# A nanobody against a DUF4325 protein

The target is a DUF4325 domain-containing protein from Bacteroidota.

Target sequence: MNYIKVSDTISGSFAVATEDGQKIFDLLERSLSDKLKVDLDFEGIHVMTTAFLNAAIGQLYSKFTTVEIKPYLHLIHVADDDKILFKIVTSRAKEYFAQREISDSKSDEALYGKD

Starting nanobody (VHH) sequence: AVQLQASGGGFVQPGGSLRLSCAASGFTISPYIVGWFRQAPGKEREFVSYISPSGGRTLYEDSVKGRFTISRDNSKNTVYLQMNSLRAEDTATYYCAAVLRFGGPGERSNYWGQGTQVTVSS

Predicted starting complex, target first:
């Protein structure tokens, strides 16, 4: 089991920058690629934004499906006020990447289906 | 000209007071969380305080509780840090940041101000 403390990884208590989110993503992507369970610990985070979470968590949906993420990624010590941010970010990420698949399928259909 | 400007630093003796200002221009600060941070030479930047958009929620680092007060005046587009009972250990460059908690992908959600120096020495 892997363990990542957010405040240690970003060297701070404000999880607000996309570049800090990218640091978290890189570690998570490694664990998920190896199908290793990982605890992501938010102890000591005072402020968190959707910009940070889009980079850290939302981006995972570009490489992994929900069934590849959910059994392996465990979020701990998330403040109650911050739980809504995860809902917003994951919902938007799933919708965004699903729309890319539909658009790519329509492009393929246009290439092969028109004549 | 979009910017966030920290000001009000200076030299002060132990036990003295300073009031820092974090003024926004080119954007409206009212929907933003605003935080104060400080960095002493050779040390990592550390959290000092933040204030919610409405001003109804504040948080302070333990070493400054009871001595520092964060406040905001959205009509002046400005956030303040009142620093009382200053100690030598408060010597640092102080920075403010405005962060938008809820934004879409790719939306710029934070602004950082230039630092203002606070020096507490006999």
């Amino acid at each position: 089991m892997n363990y990542i403390k957010v405040s240690d990884t970003i060297s701070g208590s404000f999880a607000v920058a996309t570049e800090d989110g990218q640091k978290i993503f890189d570690l998570l992507e490694r664990s998920l690629s190896d199908k290793l369970k990982v605890d992501l610990d938010f102890e000591g985070i005072h402020v968190m934004t959707t910009a940070f979470l889009n980079a850290a968590i939302g981006q995972l949906y570009s490489k992994f499906t929900t069934v590849e993420i959910k059994p392996y990624l465990h979020l701990i010590h998330v403040a109650d006020d911050d739980k809504i941010l995860f809902k917003i970010v994951t919902s938007r990420a799933k919708e965004y990447f699903a729309q890319r698949e539909i658009s790519d399928s329509k492009s393929d259909e246009a290439l092969y289906g028109k004549d | 000209a979009v910017q966030l400007q920290a000001s009000g630093g200076g030299f002060v003796q132990p036990g003295g007071s300073l009031r820092l200002s974090c003024a926004a221009s080119g954007f409206t600060i009212s929907p933003y969380i605003v935080g104060w941070f400080r960095q002493a030479p050779g040390k990592e930047r550390e959290f000092v305080s933040y204030i919610s958009p409405s001003g109804g929620r504040t948080l302070y680092e333990d070493s400054v509780k009871g001595r520092f007060t964060i406040s905001r005046d959205n009509s002046k587009n400005t956030v303040y840090l009142q620093m009382n009972s200053l100690r030598a250990e408060d010597t640092a460059t102080y920075y403010c940041a405005a962060v938008l908690r809820f934004g879409g992908p790719g939306e710029r959600s934070n602004y950082w101000g230039q630092g203002t120096q606070v020096t507490v020495s006999s």

The target's site combines loop residues, including Phe14, Val16, Ala17 and His46 through Thr49, with helical residues, including Thr50, Ala51, Asp81, Asp82, Ile84, Leu85, Ile88 and Arg92. Numbering runs sequentially along each chain and follows no antibody scheme.

All structures and binding effects described here are computed rather than measured. Each variant is made from, and compared with, the best design so far, called the template.

## CDR3 near target Ala51

Binder Ser109 grazes target Val16 and Ala51. Is the Ser109Trp variant likely to gain or lose affinity?

It is likely to lose affinity. The complex has no reliable modelled arrangement, possibly because the bulky indole lacks room.

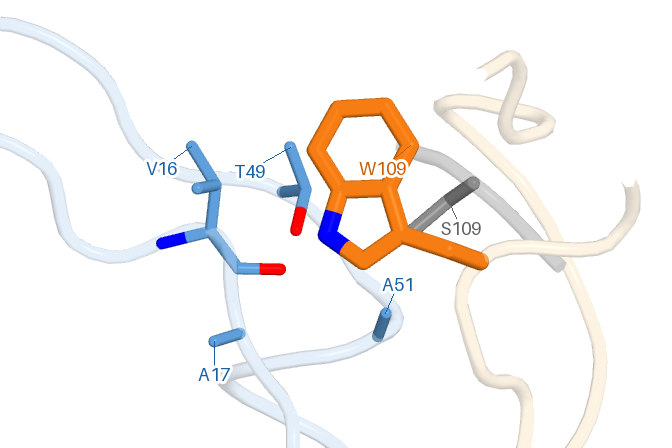
Ser109Trp is shown with the old side chain in gray, the new one in orange, and target Val16, Ala17, Thr49 and Ala51 in blue. Dashes in these pictures mark polar contacts in a single prediction; the description keeps to bonds found in a majority of the models.

The backbone of binder Gly103 hydrogen-bonds to target Thr50. Would you keep the Gly103Glu variant or drop it?

Either way; predicted binding hardly shifts, and the template retains glycine. Glutamate only brushes Thr50 and Ala51. Binder Phe102 gains contact with target Thr50 while binder Val99 loses contact with target Thr49, so the effects may cancel.

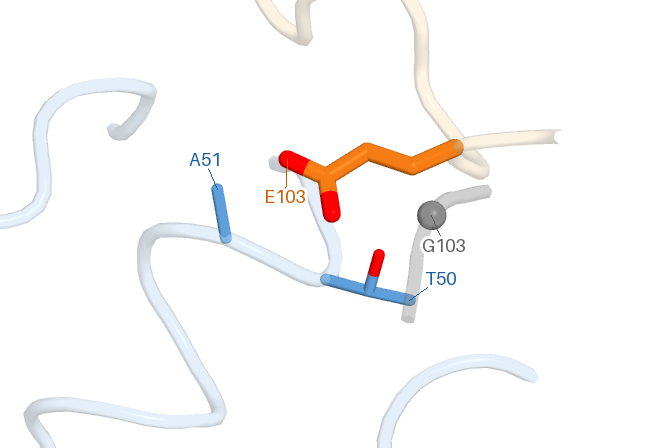
Gly103Glu is shown beside target Thr50 and Ala51.

What is your verdict on Ser109Lys, which replaces the serine bordering target Val16 and Ala51 with a long, positive side chain?

It is predicted to be detrimental. No dependable binding geometry emerges. Lysine and tryptophan differ chemically, which suggests that size is their shared problem.

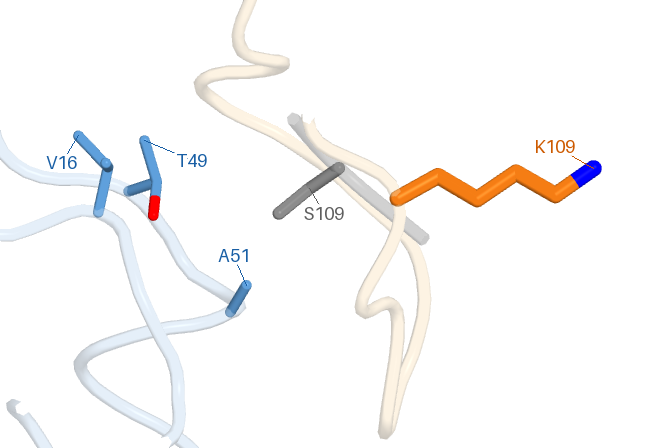
Ser109Lys appears with target Val16, Thr49 and Ala51.

## CDR2 and target Asp81

Binder Arg57 forms a salt bridge with target Asp81. Is predicted binding lost with Arg57Asn?

Yes, it declines in the prediction, and the nanobody's placement becomes uncertain. The likely reason is that the shorter, neutral asparagine cannot replace the charge pairing.

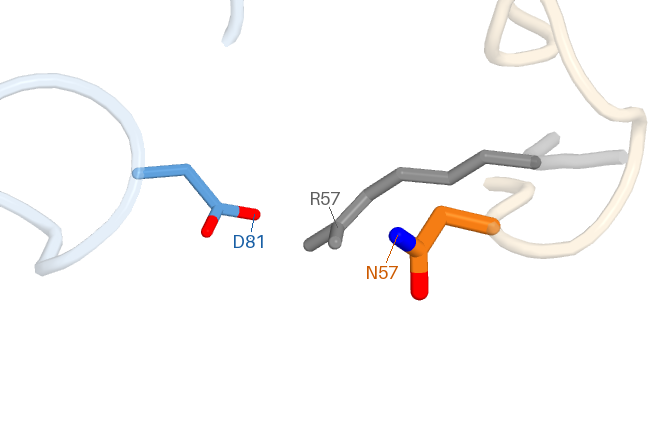
Arg57Asn is shown with target Asp81.

## CDR3 along the target's helices

Binder Gly104 makes slight contact with target Asn54 and Arg92. With Gly104Tyr, would you expect a stronger or weaker binder?

Stronger, by the prediction, and this variant becomes the template. Tyrosine rests against Arg92, whose flat guanidinium group and aliphatic stem can both suit an aromatic ring. That probably outweighs the loss of a hydrogen bond between binder Arg101's backbone and target Thr50.

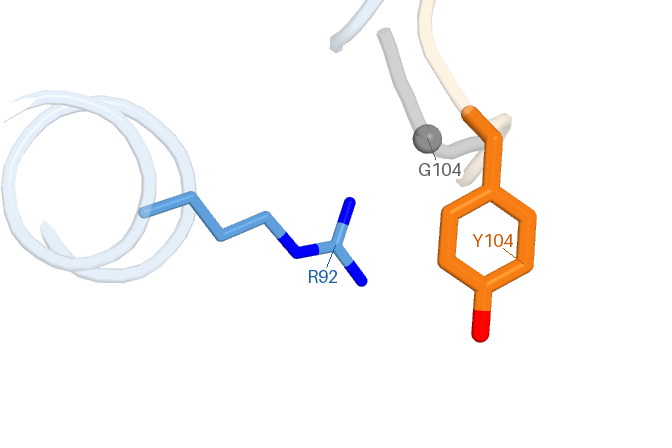
Gly104Tyr is drawn beside target Arg92.

Binder Gly103 still bonds to target Thr50 through its backbone. Should Gly103Thr give tighter, looser or the same predicted binding?

Much tighter binding is predicted, and Thr103 joins the template. Its backbone hydrogen-bonds to both Thr50 and target Arg92. Threonine is compact and branches close to the backbone, so it may steady the loop in a way that glycine and glutamate do not.

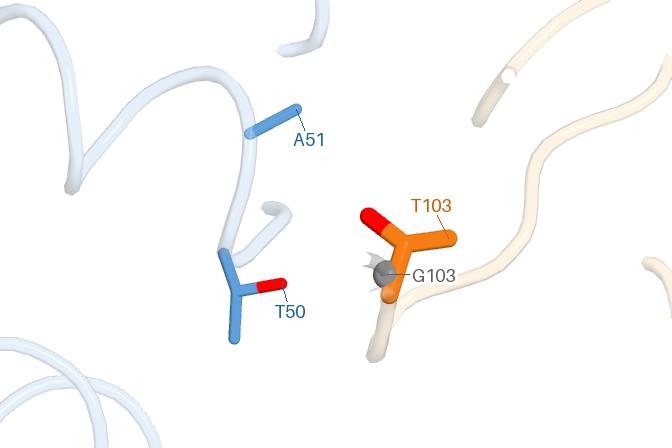
Gly103Thr appears next to target Thr50 and Ala51.

## CDR1 and target Phe14

Binder Gly35 lies just within reach of target Phe14. Is Gly35Leu likely to gain or lose affinity?

It is likely to lose a great deal. The nanobody cannot be placed with confidence; perhaps glycine leaves space that Phe14 and the surrounding binder residues need.

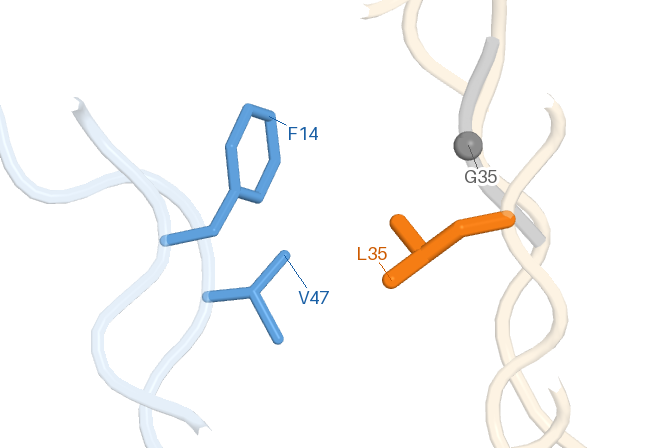
Gly35Leu is shown with target Phe14 and Val47.

## CDR3 across the helices and loops

Binder Arg101 forms a salt bridge with target Asp82 and hydrogen-bonds to the backbones of target Thr50 and Asp81. Would you keep Arg101Glu or drop it?

Drop it; predicted binding suffers badly, with no trustworthy arrangement of the complex. Reversing the charge probably turns attraction to the two aspartates into repulsion.

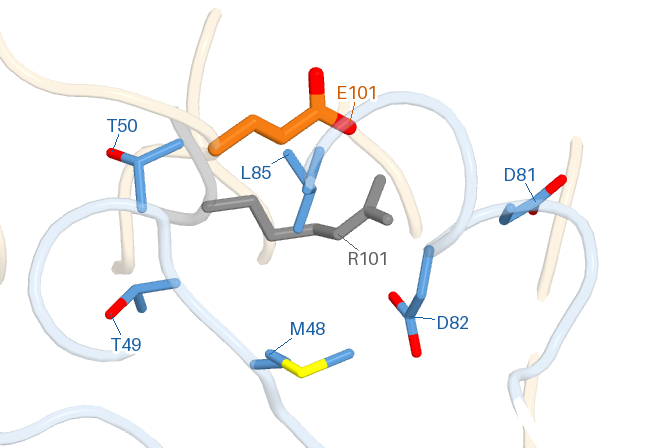
Arg101Glu is drawn with target residues including Thr50, Asp81, Asp82 and Leu85.

Binder Phe102 sits against target Ile88. What is your verdict on Phe102Tyr?

It is predicted to be neutral, and phenylalanine stays. Tyrosine contacts target Leu85 as well as Ile88, suggesting that the shared ring serves this hydrophobic patch and the hydroxyl adds little.

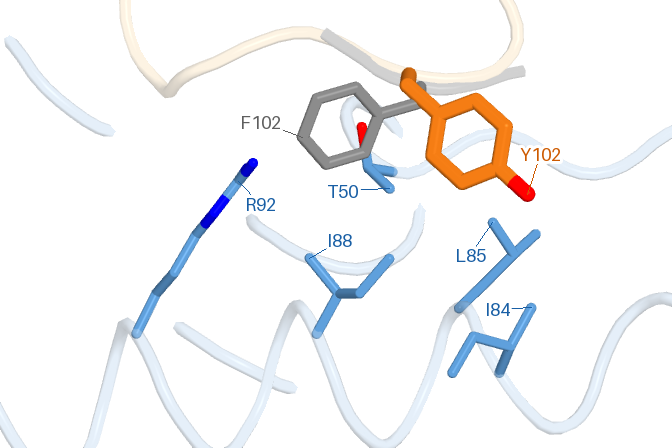
Phe102Tyr appears with target Thr50, Ile84, Leu85, Ile88 and Arg92.

In the template, binder Asn110 only skims target Val16. Is predicted binding lost with Asn110Leu?

No, a gain is predicted, and Leu110 is carried forward. Leucine nestles against target Val16 and Ala17, whose nonpolar side chains probably suit it better than they suit a polar amide.

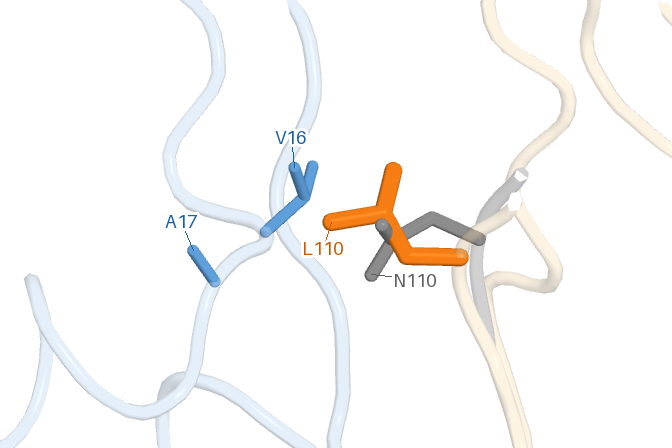
Asn110Leu is shown beside target Val16 and Ala17.

Binder Tyr104 leans on target Arg92. With Tyr104Phe, would you expect a stronger or weaker binder?

Neither; computed binding is comparable, and the template keeps tyrosine. Phenylalanine also lies against Arg92, so the ring appears to matter more than the hydroxyl.

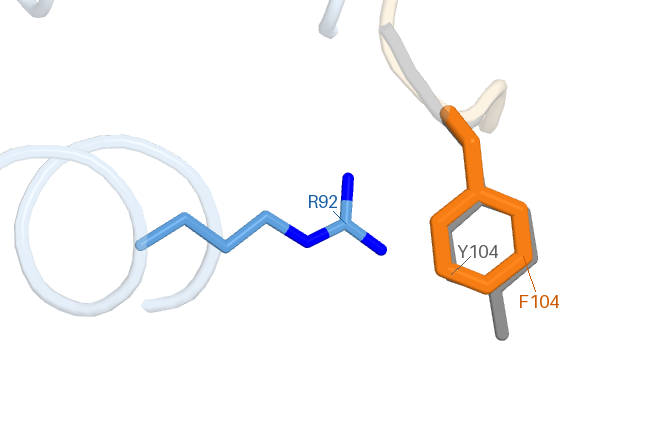
Tyr104Phe is drawn with target Arg92.

Binder Leu100 has only marginal contact with target Thr49. Should Leu100Tyr give tighter, looser or the same predicted binding?

Far looser binding is predicted. Tyrosine's contact with Thr49 is also marginal, while binder Leu110 loses its packing against target Ala17. The ring may disturb the loop, though the contacts hardly explain so large a loss.

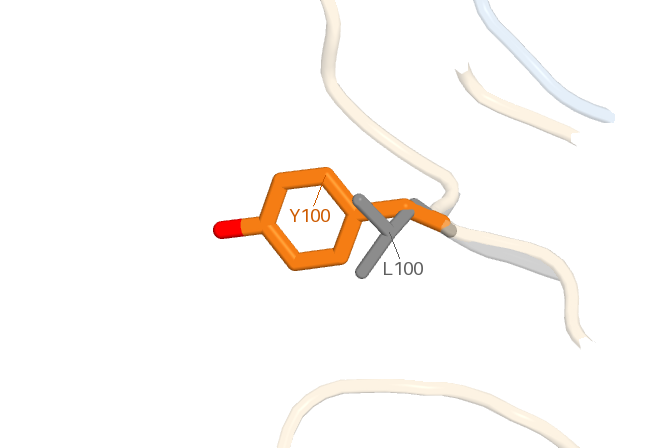
Leu100Tyr is shown with no target residue close enough to draw.

Ser109Leu puts an aliphatic side chain where serine lightly meets target Val16 and Ala51. Is this variant likely to gain or lose affinity?

A large loss is likely, and no credible bound arrangement emerges. Leucine suits neighbouring binder position 110, but here it may crowd the interface.

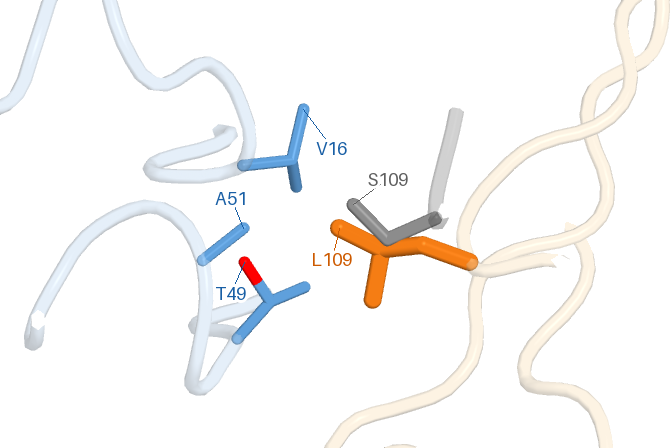
Ser109Leu appears with target Val16, Thr49 and Ala51.

Ser109Ile replaces that same serine, next to target Val16 and Ala51, with a side chain branched nearer the backbone. Would you keep it or drop it?

Drop it; predicted binding falls sharply, and the geometry is again uncertain. Tryptophan, lysine, leucine and isoleucine are all larger than serine and lack its hydroxyl, so either feature could be responsible.

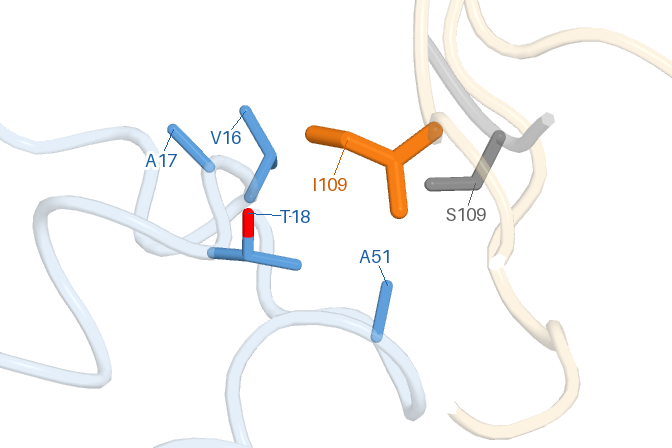
The Ser109Ile variant is laid onto the template's pose, with target Val16, Ala17, Thr18 and Ala51.

The backbone of binder Thr103 hydrogen-bonds to target Thr50 and Arg92. What is your verdict on Thr103Leu?

It is predicted to be strongly detrimental, leaving no reliable placement. Length alone is an unlikely cause, since flexible glutamate matches glycine in an earlier template. Leucine's forked, nonpolar end may fit poorly here.

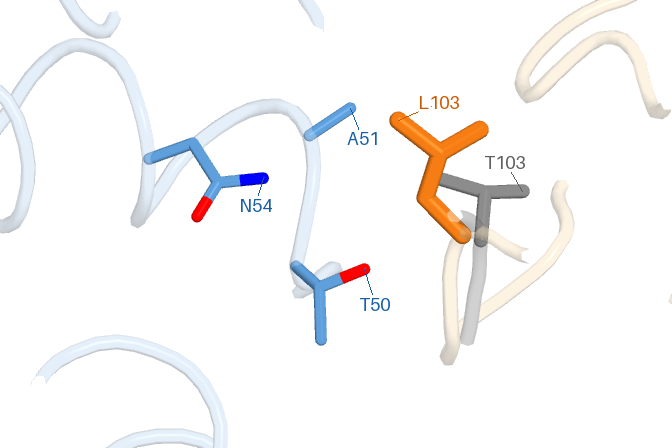
Thr103Leu is drawn with target Thr50, Ala51 and Asn54.

Thr103Gly removes the side chain from the same residue, whose backbone bonds to target Thr50 and Arg92. Is predicted binding lost?

Yes, it declines steeply in the prediction. Glycine keeps both backbone bonds, so these alone cannot explain threonine's advantage. An effect on loop shape or rigidity remains plausible.

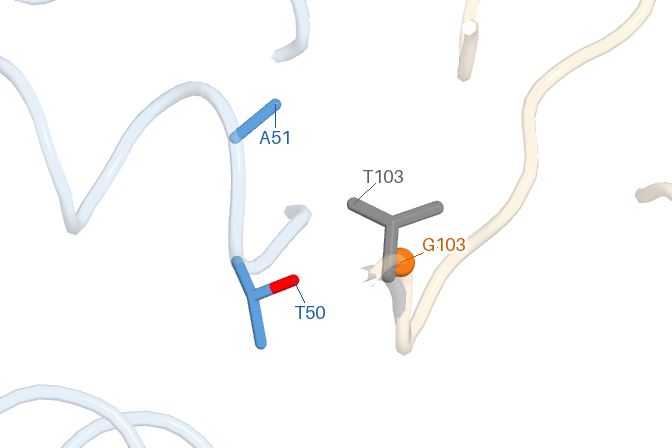
Thr103Gly is shown beside target Thr50 and Ala51.

## CDR1 and its aromatic neighbours

Binder Gly35 makes glancing contact with target Phe14. With Gly35Phe, would you expect a stronger or weaker binder?

Much weaker, by the prediction. The ring presses against target Phe14 and Val47, but binder Ile33 loses its packing with Val47, and binder Phe47 and Tyr50 lose theirs with target His46. Added bulk seems to displace existing contacts, which could also account for the leucine result.

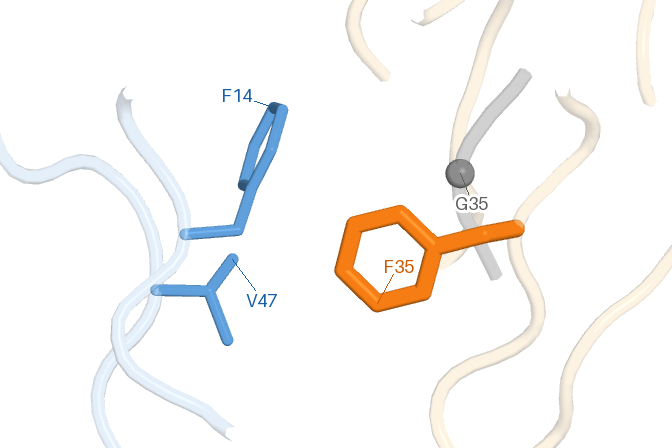
Gly35Phe appears with target Phe14 and Val47.

## CDR3 near target Asn54

Binder Pro105 brushes target Asn54 and Arg92. Should Pro105Asn give tighter, looser or the same predicted binding?

Far looser binding is predicted. Asparagine makes no consistent target contact, and binder Leu110 no longer rests on target Ala17. Proline's constrained backbone may help hold CDR3 in shape.

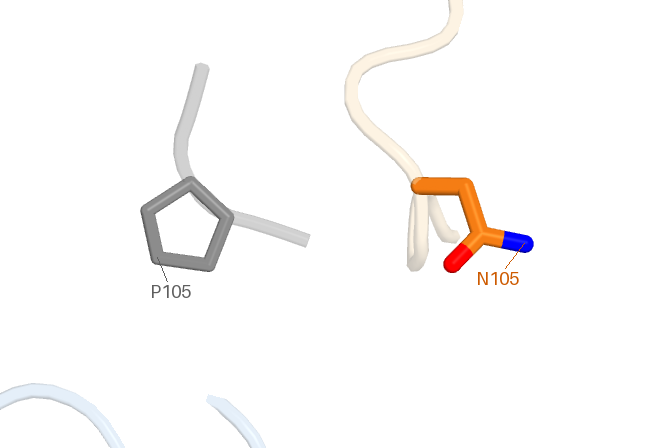
Pro105Asn is shown with the template laid onto the variant's pose and no target residue close enough to draw.

## The whole interface

The best design carries Gly103Thr + Gly104Tyr + Asn110Leu. It is predicted to bind far better than the start, and its interface is modelled with confidence.

Final sequence: AVQLQASGGGFVQPGGSLRLSCAASGFTISPYIVGWFRQAPGKEREFVSYISPSGGRTLYEDSVKGRFTISRDNSKNTVYLQMNSLRAEDTATYYCAAVLRFTYPGERSLYWGQGTQVTVSS

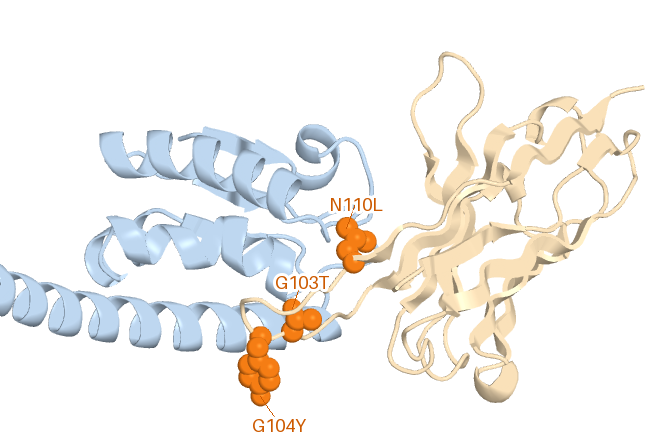
The final complex shows the target in pale blue, the binder in pale orange, and the side chains that differ from the start as orange spheres.

Along the target's helices, the predictions favor a binder with positive Arg101 at Asp81 and Asp82, an aromatic ring at position 102 near Leu85 and Ile88, and another at position 104 against Arg92. Phenylalanine or tyrosine serves at either position. Between them, threonine is the preferred residue tried at 103.

On the target's loops, they favor nonpolar Leu110 against Val16 and Ala17. Binder Ile33, Phe37, Phe47, Tyr50, Leu59 and Val99 supply the modelled packing around target Phe14, Val16, His46 and Val47, although no variant tests them directly.

The predictions also favor retaining binder Leu100 and Pro105 despite their slight contacts, and Arg57 even though its salt bridge is absent from the final model. They argue against a negative charge at binder position 101 and against bulky replacements for Gly35 or Ser109.